Mutations in a minibinder designed against FabG

The target is the 3-oxoacyl-[acyl-carrier-protein] reductase FabG from Hypocreomycetidae.

Target sequence: MTNPLRGSAFITGAASGIGQHTALAFAKHGITKLALADINLEALQTSNAALKEQFPHVEILTLHLDVRNPSQVKEGIAKVVAQFGRLDIAVNNAGSSGSGRQTHEIENDEWLGILDVNLQGVYRCQKEELAVMVKQKYDFEVAQSYVNTKNHQGPWPKTRPWKDR

Starting binder sequence: MTKEEAKKVLSEYLRANMKELGGGDKADIIAEAIAEAMVDDSPDLDDESIQSLLLQFPNVSIA

Here is the predicted structure of the unmutated complex.
Amino acid sequence: MTNPLRGSAFITGAASGIGQHTALAFAKHGITKLALADINLEALQTSNAALKEQFPHVEILTLHLDVRNPSQVKEGIAKVVAQFGRLDIAVNNAGSSGSGRQTHEIENDEWLGILDVNLQGVYRCQKEELAVMVKQKYDFEVAQSYVNTKNHQGPWPKTRPWKDR
Amino acid sequence: MTKEEAKKVLSEYLRANMKELGGGDKADIIAEAIAEAMVDDSPDLDDESIQSLLLQFPNVSIA
Repeated sequence: MTNPLRGSAFITGAASGIGQHTALAFAKHGITKLALADINLEALQTSNAALKEQFPHVEILTLHLDVRNPSQVKEGIAKVVAQFGRLDIAVNNAGSSGSGRQTHEIENDEWLGILDVNLQGVYRCQKEELAVMVKQKYDFEVAQSYVNTKNHQGPWPKTRPWKDR
Repeated sequence: MTKEEAKKVLSEYLRANMKELGGGDKADIIAEAIAEAMVDDSPDLDDESIQSLLLQFPNVSIA
């Protein structure tokens, strides 16, 4: 059974490499709303134009965004929600790939710098993304509680709020 | 290792590390798509290249 991707995806580092290929793969799997972010606006616009040519039905939101800048991340996620109404898939790919050297050739301080940038950038993005997604989940649970009340079943959102041990 | 083997390893790793707030019915497809993207971006599939990809793998959240 094929169950194509739906909804919206936000991808950082989307102008090249893994992020660029991920955007293409999501479009191939049926996604229709892509917010594509990168610090290199010119490369991003070129990549987005190629993607749009191949998948003309995909709505693309282009975000010139540096994940190291918390204000830009917050504003970028707000734009995704404003444009697409929701966020369903977040791919935090932006960060340092390092020098491209073999692992045994990387100095310890370069290694730690790569991890620090990637972790810090991911944290800032994930914080804003999960804030949106948690609210979306809560709104769904409220709506489901209304359906459950109409169907005579448990009117509150959860039967065991303590079940997480 | 082969491209197919590398995609399987990366997909399993991505799947195990996704943050799911919903959308779990699509989690396997998402992991597979990203793993394929990671392999297509890599010219070599030796152990060092795979280790490097694991350190760069995207953080994924779904709802």

All structures and outcomes described here are computed predictions, and none is an experimental measurement.

1. For E48T + Q56T, predicted binding is steady relative to the starting design, which remains the reference, meaning the best design so far. Both mutations lie in the binder's third helix. Position 48 has no lasting contact as either Glu or Thr, and Thr56 gives up only the glancing approach of Gln56 to target Ser97. Neither original side chain appears to contribute much.

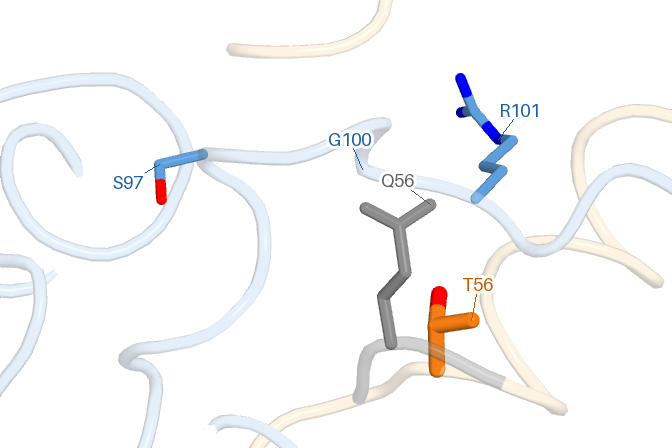
Q56T is shown with target Ser97, Gly100 and Arg101, with the old side chain in gray, the new one in orange and the target residues in blue. The close-ups each come from a single predicted structure, whose polar contacts are dashed; only those that persist from model to model count as bonds in the text.

2. With V60A + I62F, the binder is predicted to hold the target far more loosely, and the reference stands. Both positions belong to the binder strand that pairs with a target strand. Ala60, like Val60, only grazes the target, and Phe62 rests against target Ile89 as Ile62 does. Binder Pro58 loses its contact with target Val91. These modest differences hardly explain so large a loss, although removing two β-branched residues may destabilize the strand.

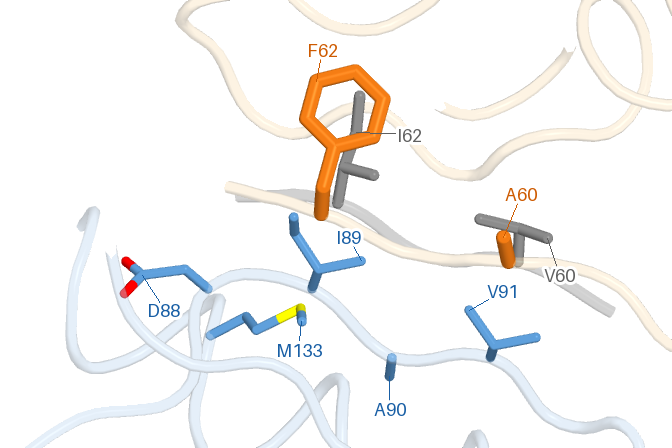
I62F and V60A are shown with target Asp88, Ile89, Ala90, Val91 and Met133.

3. The L53M + S61D candidate is an impaired binder in the prediction and is set aside. Met53, in the third helix, loses a marginal contact with target Ile18. On the binder strand, Ser61 touches target Met133, whereas Asp61 also packs against Gln126 and Leu130 and hydrogen-bonds to Asn92 and Gln126. Its carboxylate, however, lies among nonpolar side chains and near target Glu129. Desolvation and charge repulsion may outweigh the added bonds.

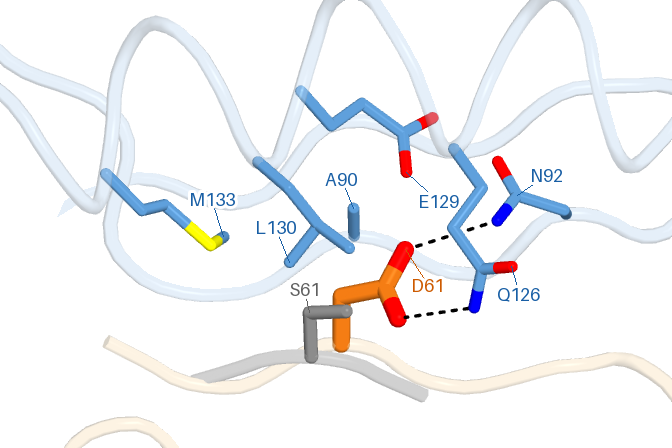
S61D is shown with target Ala90, Asn92, Gln126, Glu129, Leu130 and Met133.

4. L55E + I62L amounts to a loss for predicted binding and is not retained. Leu55 in the binder's third helix has no stable partner, and Glu55 merely brushes target Trp156. Leu62 preserves the contact with target Ile89, but the binder shifts, and its Leu21 leaves target Met133 and Val134. As in candidate 2, losing β-branching at position 62 may matter, though neither candidate isolates that change.

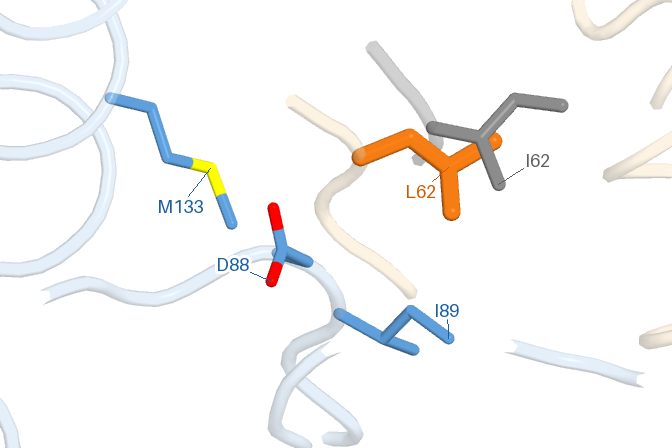
I62L is shown with target Asp88, Ile89 and Met133, with the old binder superimposed on the new pose.

5. For D41E + E48S, computed binding is about the same, and the reference is kept. Asp41, in the binder's second helix, lies against target Gly17, Ile18 and His21. The longer Glu41 occupies the same site and forms a hydrogen bond to His21, with no evident benefit. Binder position 48 again has no lasting contact.

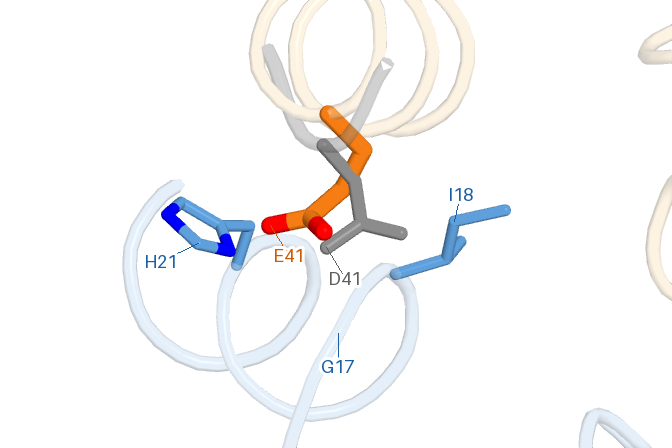
D41E is shown with target Gly17, Ile18 and His21.

6. With D25L + A37E, the binder is expected to bind much more loosely, and both mutations are dropped. Leu25 loses the faint contact that the binder's loop residue Asp25 makes with target Asn3. In the second helix, Ala37 fits against target His21 and Thr22, while Glu37 meets His21, Leu24 and Ala25 and forms a salt bridge with Lys28. Binder Ala33 comes away from target Phe26. A long, charged side chain may disturb close helix packing by more than a salt bridge repays.

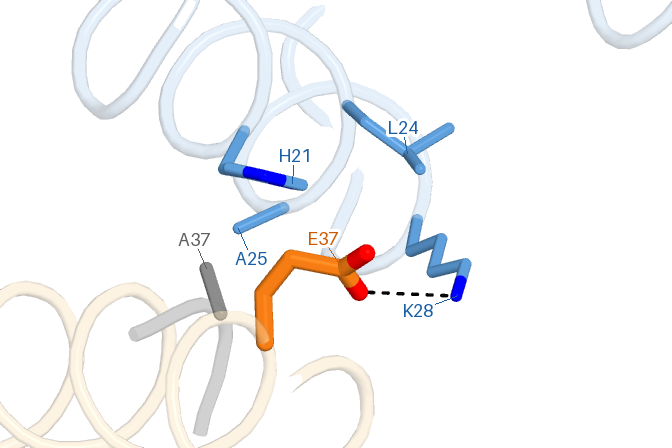
A37E is shown with target His21, Leu24, Ala25 and Lys28, with the old binder superimposed on the new pose.

7. The D41Y + S61V candidate is predicted to be an improved binder and becomes the reference. Tyr41 meets target Gly17, Ile18 and His21 as Asp41 does, but offers an aromatic ring in place of a charge. Val61 keeps the backbone hydrogen bond to target Ala90 and extends its packing from Met133 to Gln126 and Leu130. Valine suits both a strand and this largely nonpolar patch. The binder also gains hydrogen bonds from the Leu21 backbone to target Lys137 and from Glu36 to target His29. The credit cannot be divided between the mutations.

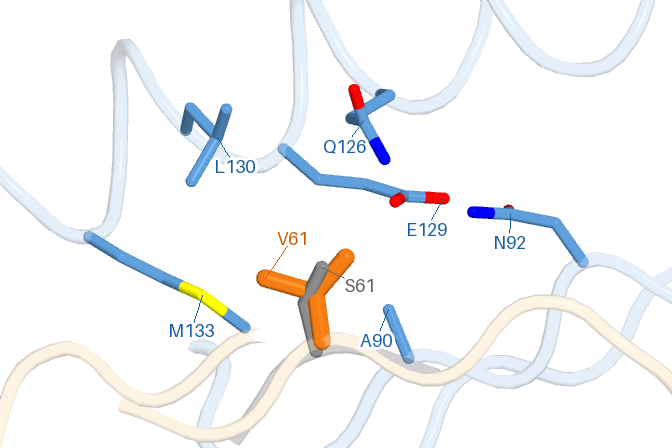
S61V is shown with target Ala90, Gln126, Leu130 and Met133.

8. D44E + L55S makes no real difference to modelled binding and is not carried forward. Binder positions 44, in a loop, and 55, in the third helix, lack persistent target contacts before and after, which probably explains their tolerance.

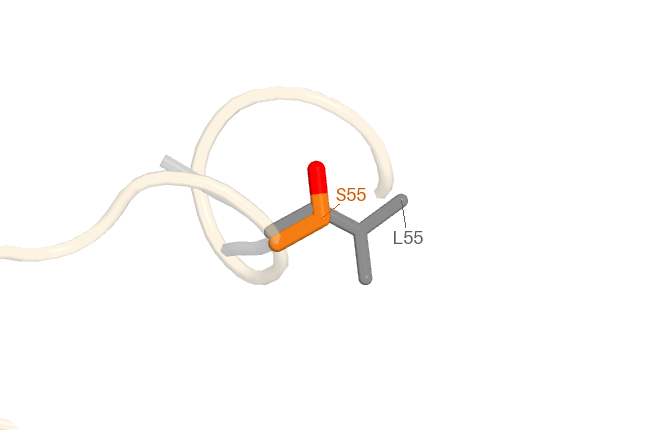
L55S is shown with no target residue near enough to be drawn.

9. For N59K + A63T, predicted binding holds level, so the reference stays. On the binder strand, Lys59 retains the backbone pairing with target Asn92 and the contact with Val122, but loses the hydrogen bond to Gln126. At the binder's C-terminus, Thr63 reproduces the contacts of Ala63 with target Asp88 and Met133. The backbone seems to matter more than the side chain at both positions.

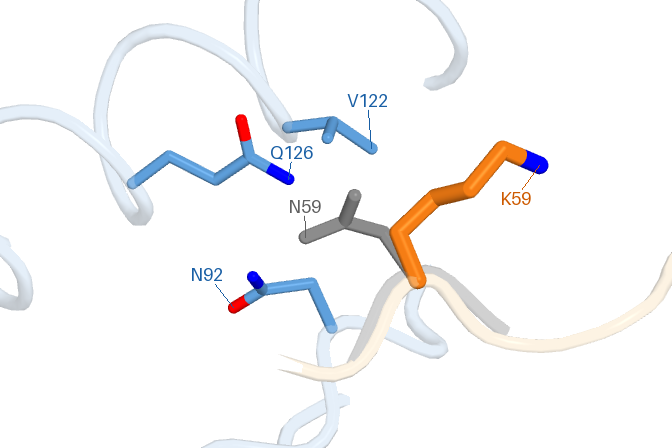
N59K is shown with target Asn92, Val122 and Gln126.

10. With Y41D + N59S, the binder is computed to bind more loosely, and the reference is unchanged. Asp41 still touches target Gly17, Ile18 and His21, without the broad surface of the ring. Ser59 keeps the backbone pairing with target Asn92 and a hydrogen bond to Gln126, but gives up the side-chain interactions of Asn59 with target Asn92 and Val122. Either reduction could contribute.

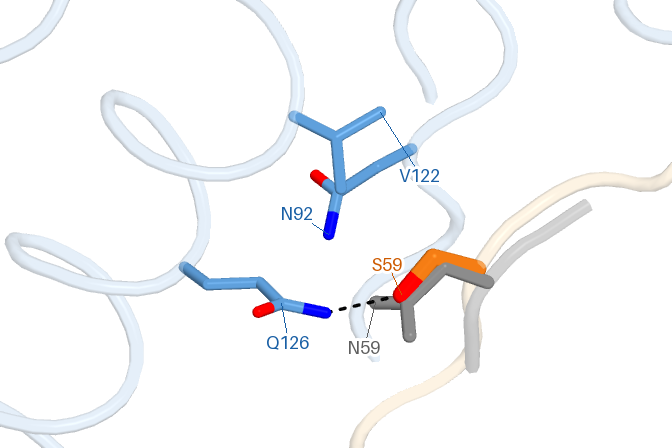
N59S is shown with target Asn92, Val122 and Gln126.

11. The I34Y + Y41E candidate is predicted to be a severely impaired binder and is discarded. In the second helix, Ile34 packs against target Phe26, whereas Tyr34 reaches target Ile18 and Thr22 and hydrogen-bonds to Asn93. Glu41 adds a hydrogen bond to target His21. The pose changes, and binder Lys19 and Leu21 both lose target Leu130. Since Glu41 performs like Asp41 in candidate 5, bulk at position 34 is a plausible cause, perhaps compounded by the loss of Tyr41.

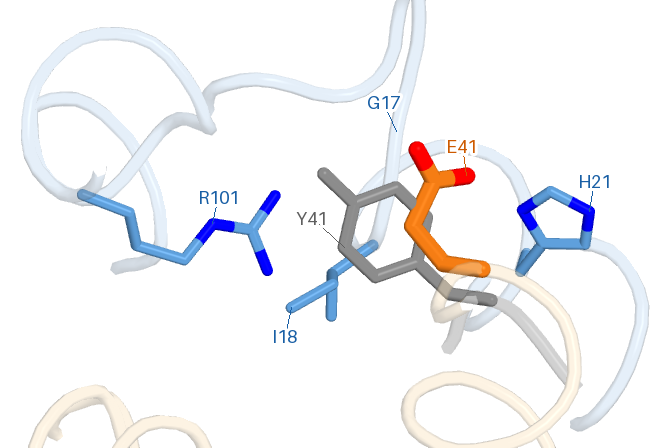
Y41E is shown with target Gly17, Ile18, His21 and Arg101.

12. F57I + N59S is a gain for predicted binding, and this candidate becomes the reference. Binder loop position 57 has no lasting target contact as Phe or Ile. Ser59 again keeps its bonds to the target Asn92 backbone and Gln126 while losing Val122. The contacts do not explain the gain, though Ile57 might help the loop position the adjoining strand. Because Ser59 is compatible with improvement, the loss in candidate 10 more likely stems from removing Tyr41.

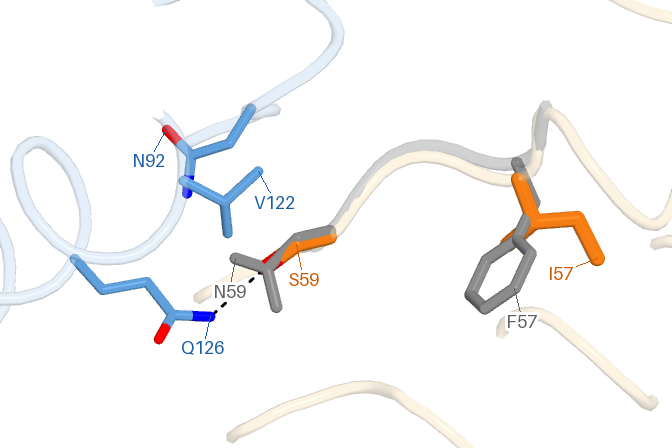
N59S and F57I are shown with target Asn92, Val122 and Gln126.

13. For K26R + D44E, expected binding is steady, and neither mutation is adopted. The binder's loop residue Lys26 touches target Pro4 and hydrogen-bonds to its backbone, while Arg26 only skims target Asp88. Binder position 44 remains without a partner. The Pro4 interaction therefore appears dispensable.

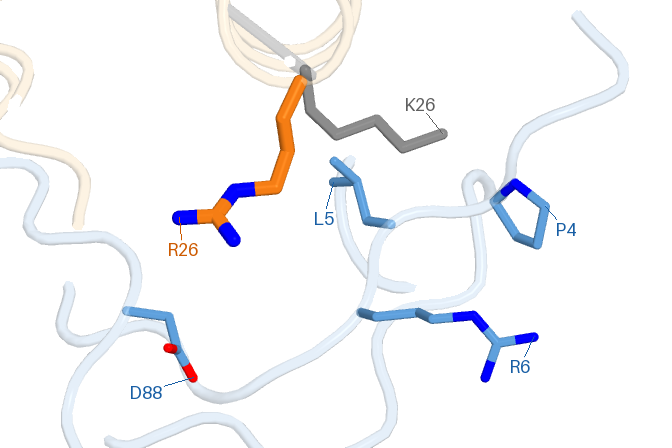
K26R is shown with target Pro4, Leu5, Arg6 and Asp88.

14. With K26R + I30V, the binder is predicted to bind much like the reference, which is retained. Here Arg26 exchanges target Pro4 for a hydrogen bond to the Arg6 backbone, a salt bridge with Asp88 and packing against Ile89. In the second helix, the smaller Val30 keeps target Phe26 and Ile89 but loses Leu5. Binder Leu21 also loses its bond to target Lys137. These changes may cancel, or each may be minor.

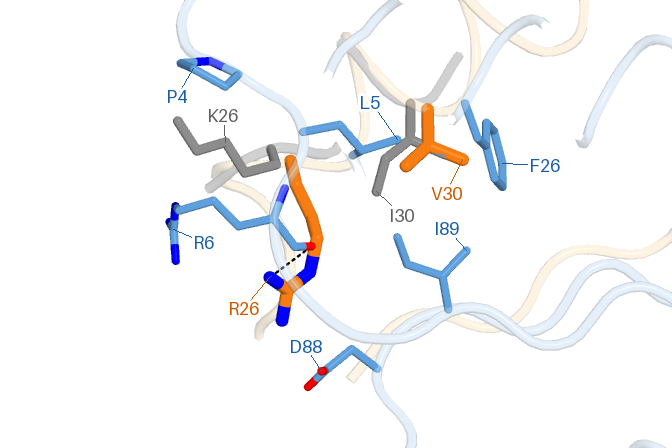
K26R and I30V are shown with target Pro4, Leu5, Arg6, Phe26, Asp88 and Ile89.

15. The K19T + K26R candidate is modelled as an equivalent binder and does not replace the reference. Binder loop position 19 only grazes target Gln126 as Lys, and Gln126 and Leu130 as Thr. Arg26 again trades target Pro4 for the Arg6 backbone, now without the salt bridge. Its varying partners suggest a mobile side chain that contributes little.

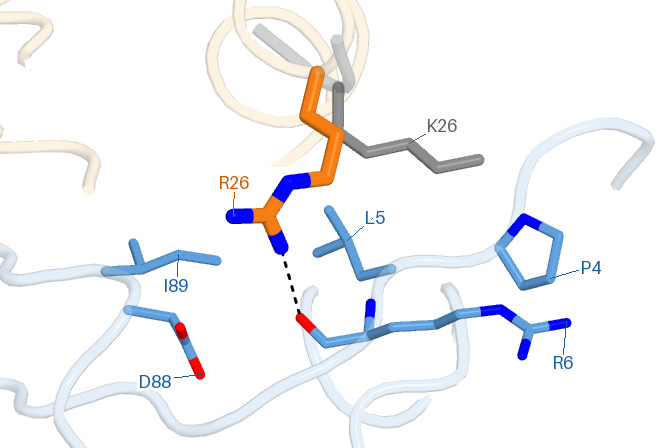
K26R is shown with target Pro4, Leu5, Arg6, Asp88 and Ile89.

16. Q56R + A63I is neutral for predicted binding, leaving the reference in place. Binder Gln56 rests against target Ile18 in this reference, and Arg56 does the same. Ile63 keeps the backbone bond to target Asp88 and the packing against Asp88 and Met133, and also reaches Lys137. Extra surface at the chain end brings no apparent advantage.

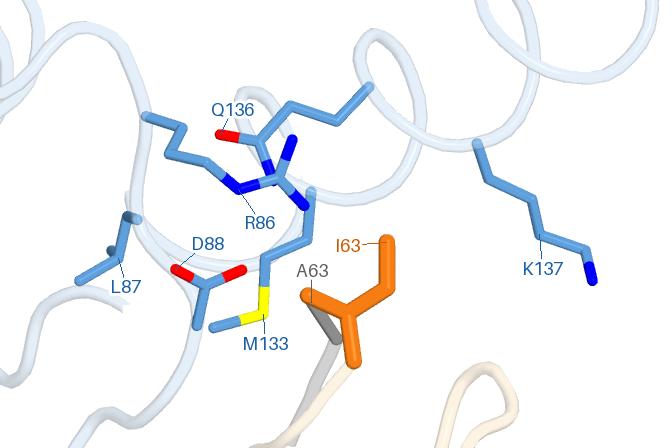
A63I is shown with target Asp88, Met133, Gln136 and Lys137.

17. For S59H + V61L, computed binding is essentially unchanged, and the reference stands. His59 exchanges the hydrogen bond to target Gln126 for contact with Val122. Leu61 adds target Gln126 and Glu129 to the Leu130 and Met133 contacts that Val61 makes in this reference, while binder Leu21 loses target Val134. Both backbone pairings survive, and position 61 appears to accept either aliphatic residue.

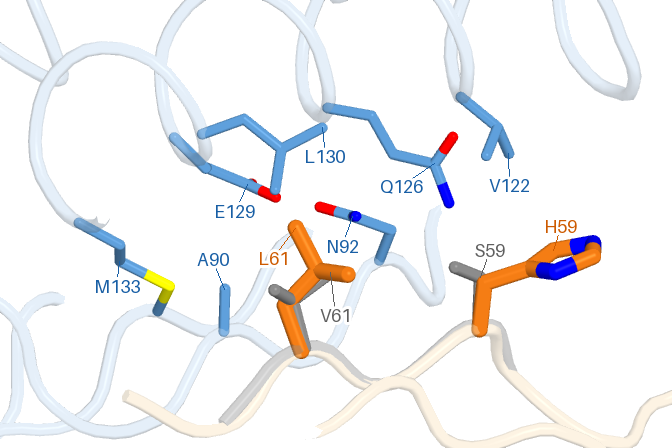
V61L and S59H are shown with target Ala90, Asn92, Val122, Gln126, Glu129, Leu130 and Met133.

The best design overall is candidate 12, which carries D41Y + F57I + N59S + S61V and is predicted to bind far better than the starting design.

Final binder sequence: MTKEEAKKVLSEYLRANMKELGGGDKADIIAEAIAEAMVDYSPDLDDESIQSLLLQIPSVVIA

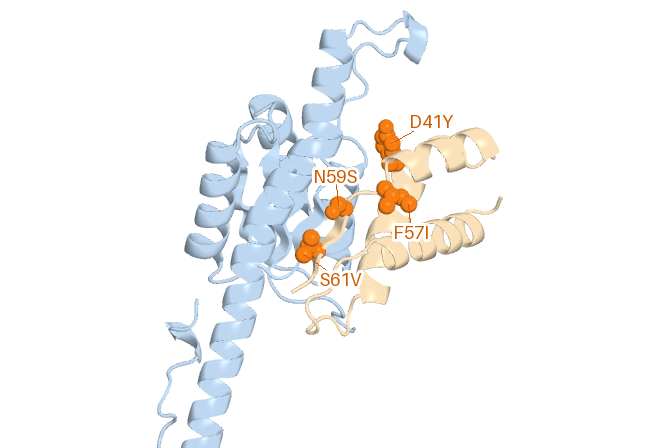
The whole final complex is shown with the target in pale blue, the binder in pale orange and the side chains that differ from the start as orange spheres.

The predictions favor a binder that combines strand pairing with close nonpolar packing. The backbones of binder positions 59, 61 and 63 pair with target Asn92, Ala90 and Asp88. Positions 59 and 63 accept varied side chains, while position 61 does best with Val or Leu, which joins binder Leu21 against target Leu130 and Met133. Along the second helix, binder Ile30, Ala33 and Ile34 gather around target Phe26, and the small Ala37 fits against target His21 and Thr22. At position 41, an aromatic Tyr appears preferable to an acid beside target Gly17, Ile18 and His21. Binder Ile57 accompanies a gain despite having no lasting contact.

Because the mutations come in pairs, these preferences remain inferences. The predictions disfavor an acid at binder position 61 near target Glu129, a long charged residue at 37, a bulky aromatic at 34, and replacement of the β-branched Val60 and Ile62. Added hydrogen bonds and salt bridges are no reliable sign of stronger predicted binding, especially where they come at the expense of existing packing.